# Nanobody replacements against a Lactobacillales LysM domain protein

The target is a LysM domain protein from Lactobacillales, and its sequence here may cover just one domain.

Target: MTPAATTQASTTTTATAATTSSSKEWIAQKESGGSYTATNGQLIGRYQLSASYLNGDYSAANQEKVADQYVTSRYGSWDAAKSFWLSNGWY

Starting nanobody: QVQLQESGGGLVQAGGSLRLSCAASGRTKSIGVVGWFRQAPGKEREFVTAIKWLDGSTNYADSVKGRFTISRDNAKNTAYLQMNSLKPEDTAVYYCAGSSSNSLSDESEYRYWGQGTQVTVSS

Modelled complex:
């Protein structure tokens, strides 16, 4: 019997990922299937942003940071960005 | 697909002002830089100004510094070019352009172009 590992791990992991990542992850799946290396013309990575947004830094960490900045600047939140996507077919 | 549409061109007297707009539509996350270029009759197209959508960083050609101001409204996906103290030498077709690269002033990096709007400055 595995006594206690589930309790410690689930508390930390689940709380960290739960709400904000759901809309962000939904958009990542729509845009790239979640891949940091996906390309479509000039669109790069997990969130399909161009080099002009990423400033030449294609690392996963920068992709995450810039996507947050883009969405905040244009939509205010990832939930709003998802709502826009559902209405328009793109974000 | 990104589409750019200019508006606001026209005829104006020297010393006057015009404001141009560039509305971007489609998958605009493919262009993080919007620029304005202009082409006078018989001349090569030249850089006027550009702005980065995200942080608002700008670059201006020397010939327009202090007279022209670029701005953007991220929520409307629209860039604006306020042109003050216009001179006959500013007469040109003005093009809005979008770039996927980090360069602001290098015309070869702009892959998306509007149709152009005529600005005529009479003396």
């Amino acid at each position: 019997m595995t006594p206690a590992a589930t309790t410690q791990a689930s508390t930390t992991t689940t709380a960290t990922a739960a709400t904000t990542s759901s809309s962000k992850e939904w958009i990542a799946q729509k845009e790239s299937g979640g891949s940091y290396t996906a390309t479509n013309g000039q669109l790069i990575g997990r969130y399909q942003l161009s080099a002009s947004y990423l400033n030449g830094d294609y690392s996963a960490a920068n992709q995450e940071k810039v996507a947050d900045q883009y969405v905040t600047s244009r939509y205010g939140s990832w939930d709003a960005a998802k709502s826009f996507w559902l209405s328009n077919g793109w974000y | 697909q990104v589409q750019l549409q200019e508006s606001g061109g026209g005829l104006v007297q020297a010393g006057g002002s015009l404001r141009l707009s560039c509305a971007a539509s489609g998958r605009t996350k493919s262009i993080g830089v919007v620029g304005w270029f202009r082409q006078a009759p018989g001349k090569e197209r030249e850089f006027v100004t550009a702005i980065k959508w995200l942080d608002g960083s700008t670059n201006y050609a020397d010939s327009v510094k202090g007279r022209f101001t670029i701005s953007r409204d991220n929520a409307k996906n629209t860039a604006y070019l306020q042109m003050n103290s216009l001179k006959p030498e500013d007469t040109a077709v003005y093009y809005c352009a979008g770039s996927s690269s980090n360069s602001l002033s290098d015309e070869s990096e702009y892959r998306y172009w509007g149709q152009g709007t005529q600005v005529t400055v009479s003396s």

The target's site combines helical residues, including E31, S52, Y53, Y70 and R74, with loop residues such as Q42, S50, N55, W90 and Y91. Numbering is sequential along each chain, not by an antibody scheme. Every structure and outcome here is computed, and none is measured.

Replacements are always in the binder. Each trial modifies, and is compared with, the best design so far, initially the starting nanobody.

## Trial 1: S30T, V33I, L54I

In CDR1, S30 grazes target L43 and S50, and V33 grazes target S52. CDR2's L54 rests against target Y53 and Q69. Predicted binding is about as strong as before, so nothing is kept. T30 and I33 sit closer against target L43 and S52 respectively, while I54 keeps leucine's partners, suggesting that these conservative changes fit.

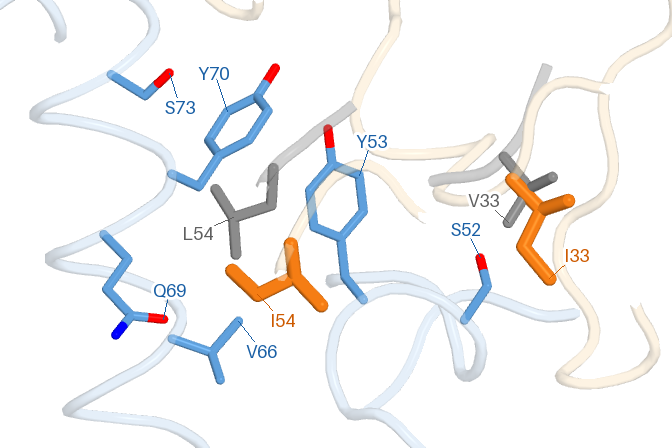
L54I and V33I near target S52, Y53 and Q69, with old side chains gray, new ones orange and target residues blue. Each close-up shows one of several predicted models, with close polar atoms joined by dashes; the text follows the consensus of the predictions, so the two can differ.

## Trial 2: R27L, G32M, S101L

CDR1's R27 forms a salt bridge with target E31 and lies against target W90. G32's backbone hydrogen-bonds to target S52, which CDR3's S101 brushes. This variant is impaired in predicted binding and is dropped. It has no reliable pose; the lost charge or added bulk could be responsible.

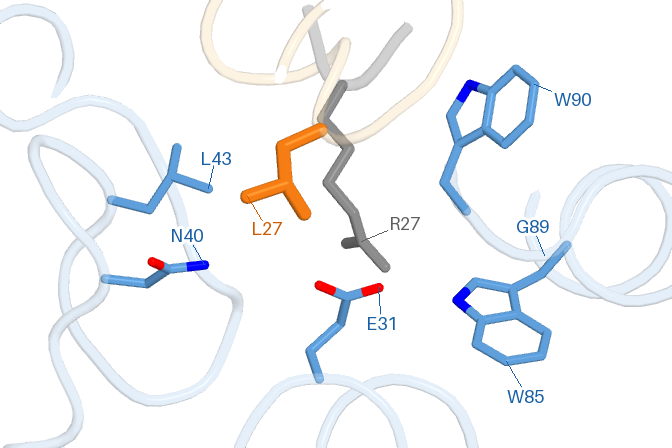
R27L near target E31 and W90.

## Trial 3: T28R, S99A

CDR1's T28 hydrogen-bonds to target R74, and CDR3's S99 lightly touches target S52. The pair is predicted to leave binding about unchanged and is not kept. The backbones of R28 and A99 bond to target Y53 and S52 respectively, and framework N77 bonds to target R74. R28's positive charge near that arginine may offset these gains.

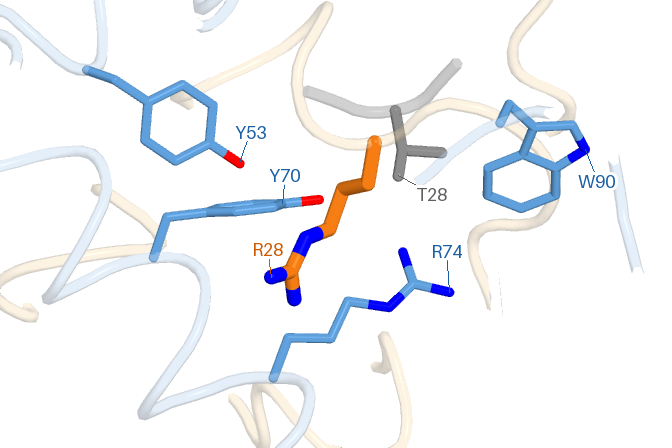
T28R near target Y53 and R74.

## Trial 4: I31R, N102H

I31 in CDR1 makes a backbone hydrogen bond to target Y53, while CDR3's N102 skims target A51, S52, N55 and G56. With these replacements, binding is expected to weaken, and both are discarded. No dependable pose emerges, so contacts cannot explain the loss.

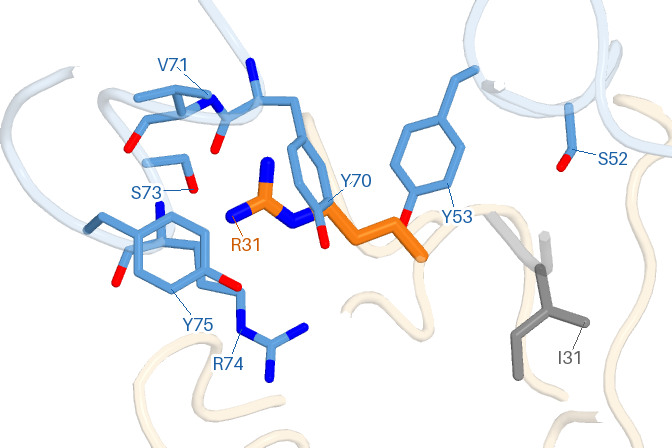
I31R laid onto the earlier design's pose, near target Y53 and R74.

## Trial 5: I31V, S100A

I31 bonds to target Y53 through its backbone. CDR3's S100 touches target Q42 and makes backbone bonds with target S52. Modelled binding is about as strong as in the best design so far, which stays. All these contacts survive, probably because they need neither isoleucine's extra carbon nor serine's hydroxyl.

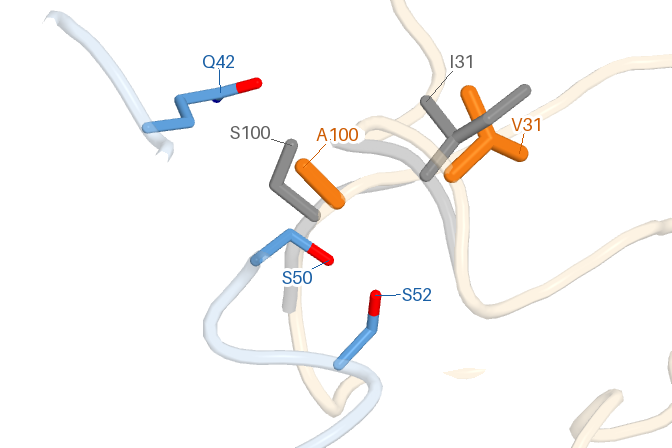
S100A and I31V, with target Q42, S50 and S52.

## Trial 6: K29Q, S30E

CDR1's K29 forms a salt bridge with target E31, lies against target L49, Y70 and Y91, and pairs backbones with target S50. S30 only grazes the target. Carrying both replacements, the binder is greatly improved in predicted binding and becomes the best design so far.

Q29 hydrogen-bonds to target E31 and the backbones of target Q48 and Y91, retaining the contacts with L49, Y91 and S50. E30 meets target L43, and its backbone bonds to target S50, while binder S100 loses a bond to target S52. Glutamine's amide both donates and accepts hydrogen bonds, which plausibly suits this pocket better than lysine, though neither replacement is tested alone.

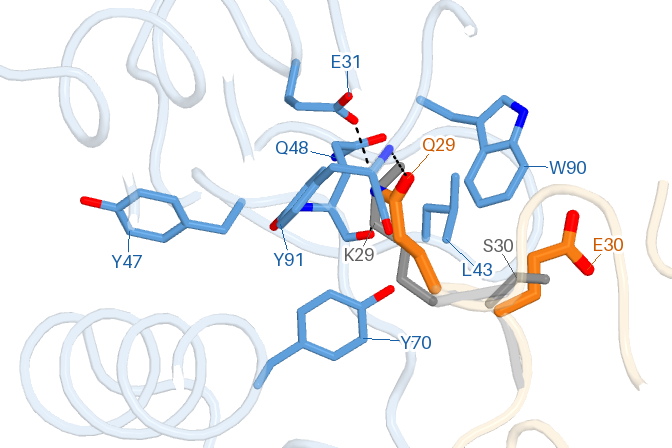
K29Q and S30E near target E31, L43, Q48 and Y91.

## Trial 7: N102H, R111K

In CDR3, N102 now lies against target N55 and bonds to its backbone, while R111 touches target Q42. The pair is predicted to weaken binding and is set aside. Both new residues still touch those partners, but H102 lacks the hydrogen bond, a possible cost.

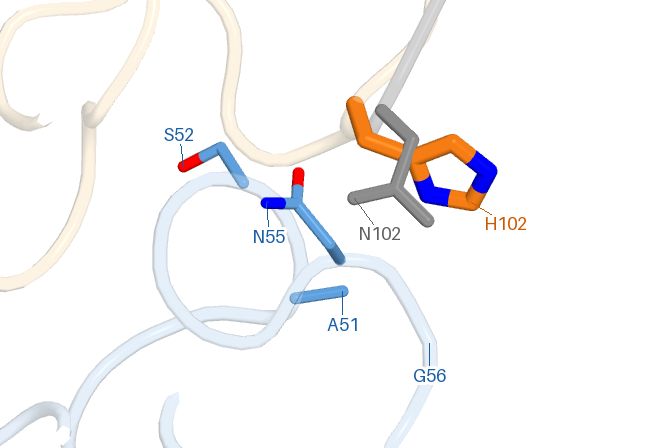
N102H near target N55 and G56.

## Trial 8: G26I, K52S

CDR1's G26 brushes target W90, and CDR2's K52 hydrogen-bonds to target N55. With these changes, binding is expected to weaken sharply, so neither stays. The pose is uncertain. Serine may be too short to reach N55, or branched isoleucine may restrict the loop.

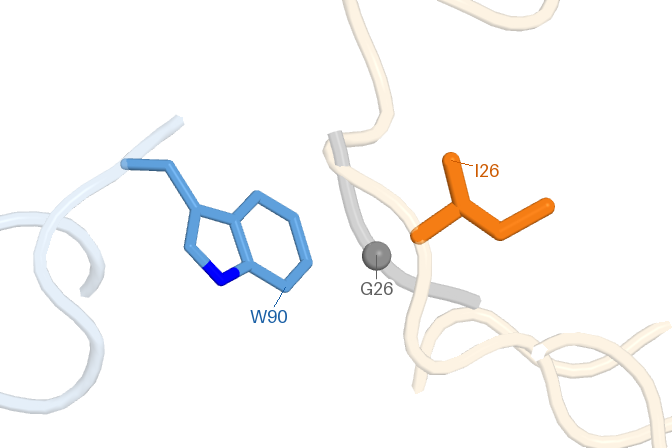
G26I beside target W90.

## Trial 9: Q29P, E30S, S100D

Q29 holds its network around target E31, E30 touches target L43 and bonds to target S50, and S100 meets target Q42, A51 and S52. Predicted binding is far weaker, and the variant is dropped. No trustworthy pose appears. Proline lacks both glutamine's amide and a backbone NH, making it a plausible cause among the three.

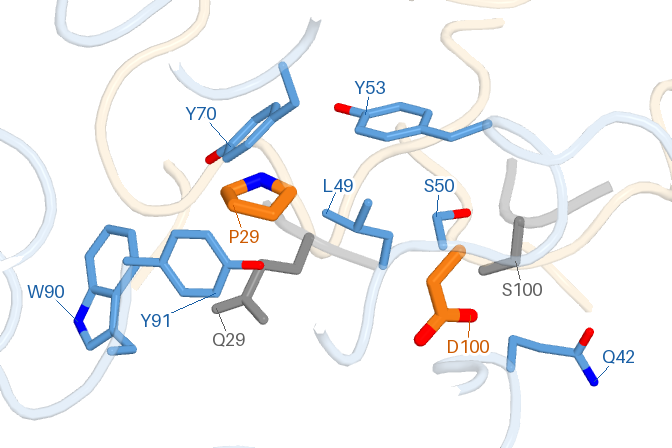
Q29P and S100D, with target Q42, S50 and Y91.

## Trial 10: S100E, N102H

S100 touches target Q42 and pairs backbones with target A51 and S52, while N102 bonds to target N55. This binder is severely impaired in modelled binding and is not kept. E100 retains Q42 and S52 but loses the A51 pairing, and H102 lacks the N55 bond. Binder E30 and R111 also lose contact with target L43 and Q42 respectively, suggesting that glutamate disturbs its neighbours.

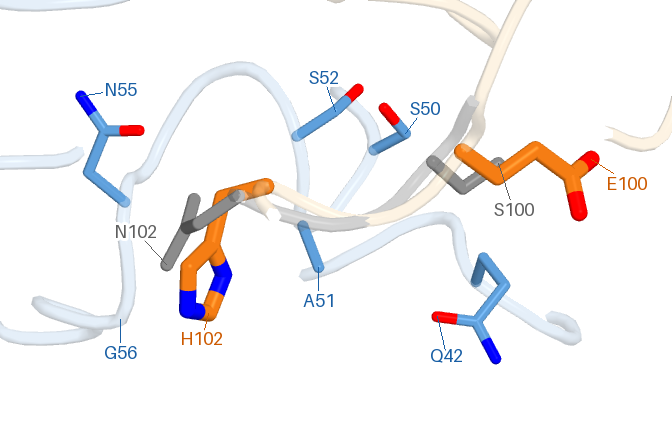
S100E and N102H near target Q42, S52 and N55.

## Trial 11: I31F, K52I, S100G

I31 bonds to target Y53, K52 bonds to target N55, and S100 meets target Q42, A51 and S52. Together the replacements are predicted to weaken binding greatly, and all are discarded. F31 keeps its backbone bond, but I52 has no stable contact and G100 retains only S52. Binder E30 loses its bond to target S50. These losses apparently outweigh new bonds from binder T28 to target Y70 and binder N102 to target N55.

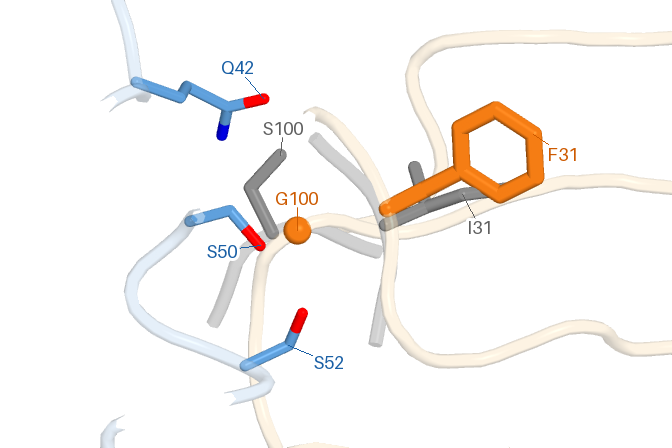
S100G and I31F, with target Q42, S50 and S52.

## Trial 12: I31V, L54I, N102I

I31 bonds to target Y53, L54 rests on target Y53, Q69 and Y70, and N102 bonds to target N55's backbone. With these replacements, binding is expected to improve, and all three carry forward.

V31 keeps its bond, I54 additionally reaches target V66, and I102 lies against target N55, though binder E30 leaves target L43. Better hydrophobic fit may explain the gain, but I31V and L54I each appeared in neutral trials, so the credit is unclear. Since isoleucine also gives up the N55 bond, that loss alone is unlikely to explain the N102H results.

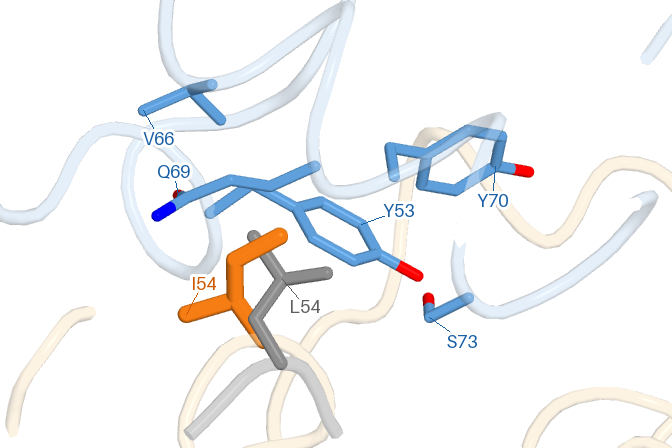
L54I near target Y53, V66, Q69 and Y70.

## Trial 13: E30T, S100L

Both old residues now touch target Q42, with backbone bonds from E30 to target S50 and from S100 to target S52. Computed binding is far weaker, and neither change stays. The model cannot place this binder reliably. T30 was tolerated in trial 1, so crowding by leucine or the loss of glutamate seems likelier than a clash from threonine.

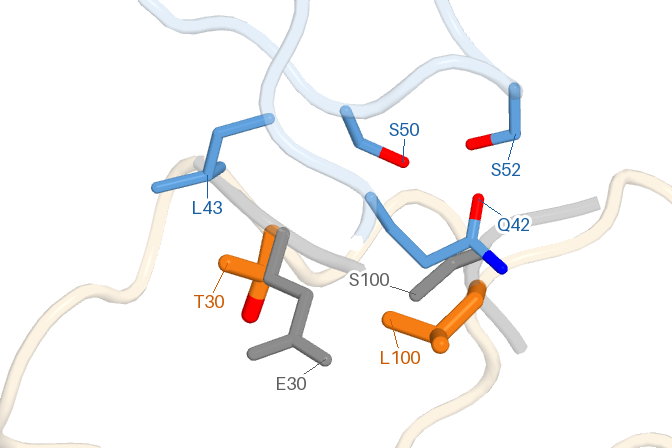
S100L and E30T near target Q42, S50 and S52.

## Trial 14: V33I, S101G

V33 and S101 both make only glancing contact with target S52. Carrying this pair, the binder is improved in predicted binding and becomes the best design so far. I33 rests against target S52, while G101 merely brushes target A51 and S52. Isoleucine may fill a gap, or glycine may relax CDR3; V33I brought no evident gain in trial 1's combination.

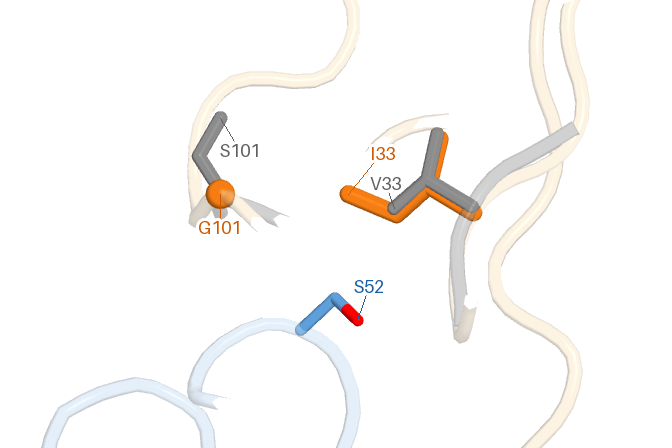
V33I and S101G beside target S52.

## Trial 15: T28R, G101N

T28 now hydrogen-bonds to target Y70 and R74 and, through its backbone, to target Y53. G101 skims target A51 and S52. The pair is predicted to leave binding about unchanged and is not kept. R28 retains the Y53 bond and lies against target R74, where charge repulsion may offset packing. N101 remains peripheral. Binder S100 gains a bond to target S50, while framework N74 loses one to target S73.

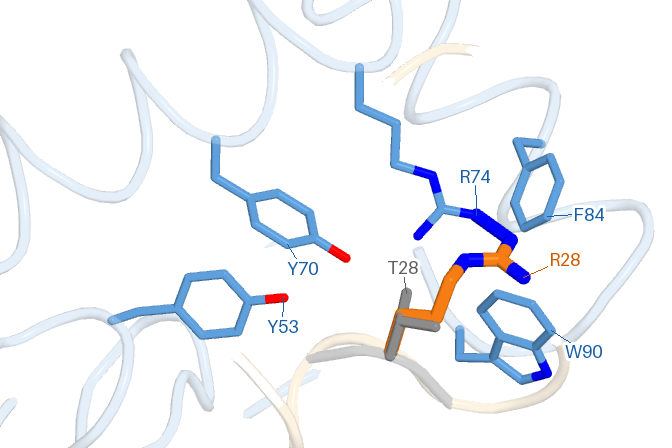
T28R near target Y53, Y70 and R74.

## Trial 16: G26D, I33F

G26 grazes target W90, and I33 rests against target S52. With these changes, binding is expected to weaken sharply, and both are dropped. No reliable pose results. Phenylalanine may be too large, or the loop may need glycine's flexibility at 26.

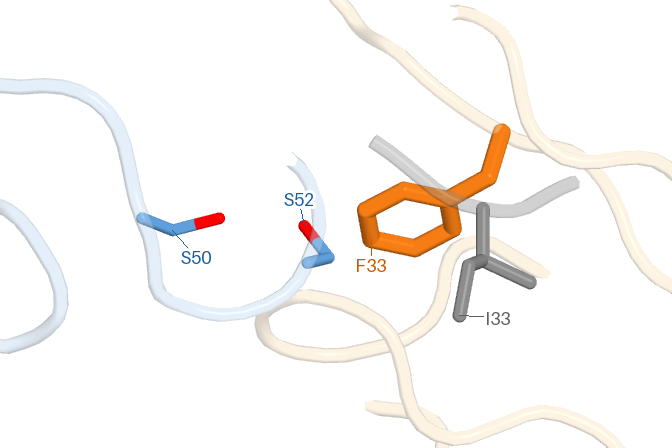
I33F laid onto the earlier design's pose, beside target S50 and S52.

## Trial 17: G26A, Q29D

G26 brushes target W90, while Q29 bonds to target E31 and the backbones of target Q48, S50 and Y91. Predicted binding is far weaker, so the best design so far stands. The pose is again uncertain. Shorter, negative aspartate could miss glutamine's partners and repel target E31, although losing glycine may also contribute.

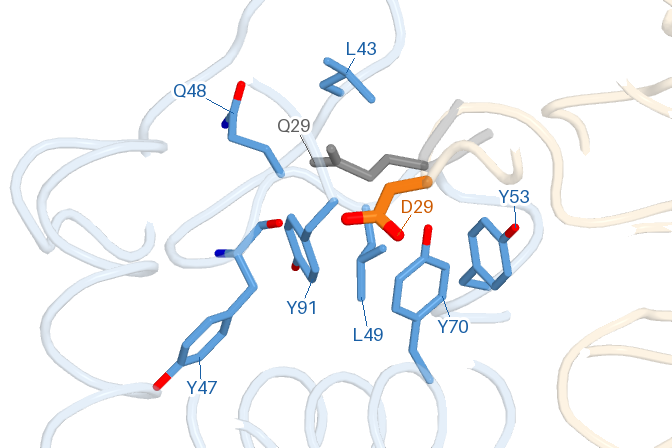
Q29D laid onto the earlier design's pose, near target Q48, L49 and Y91.

## The final design

The best design overall comes from trial 14 and carries K29Q, S30E, I31V, V33I, L54I, S101G and N102I. It has a confidently modelled interface and is predicted to bind far better than the start.

Final nanobody: QVQLQESGGGLVQAGGSLRLSCAASGRTQEVGIVGWFRQAPGKEREFVTAIKWIDGSTNYADSVKGRFTISRDNAKNTAYLQMNSLKPEDTAVYYCAGSSGISLSDESEYRYWGQGTQVTVSS

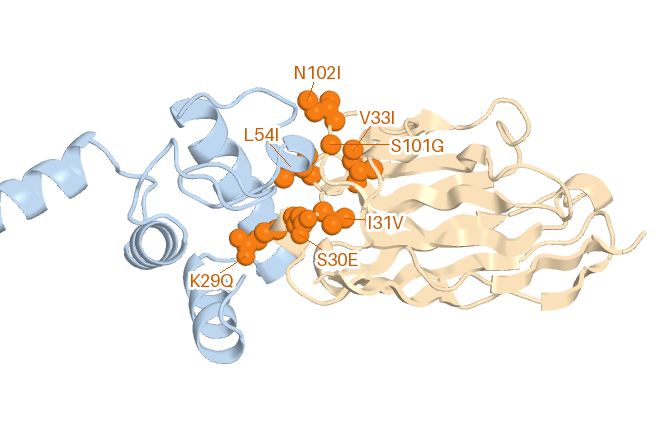
The final complex, with the target pale blue, the binder pale orange and side chains that differ from the start as orange spheres.

## What this target wants

The predictions favor an interface carried by CDR1, whose backbone at 28–32 bonds to target S50, S52 and Y53. Its preferred side chains are positive R27 and amide-bearing Q29 at target E31, hydrogen-bonding T28 at target Y70 and R74, and E30 beside target Q42, with modest aliphatic residues at 31 and 33.

Elsewhere, they favor K52 reaching target N55, branched hydrophobic I54 against target Y53, V66 and Y70, and I102 against target A51 and N55. Serine or alanine suits binder position 100, and glycine or asparagine suits 101.

They disfavor replacing binder G26 or K52, proline or aspartate at 29, bulky residues at 31–33, acidic or large residues at 100, and histidine at 102. Each warning comes from combined replacements, so the individual effects remain inferences.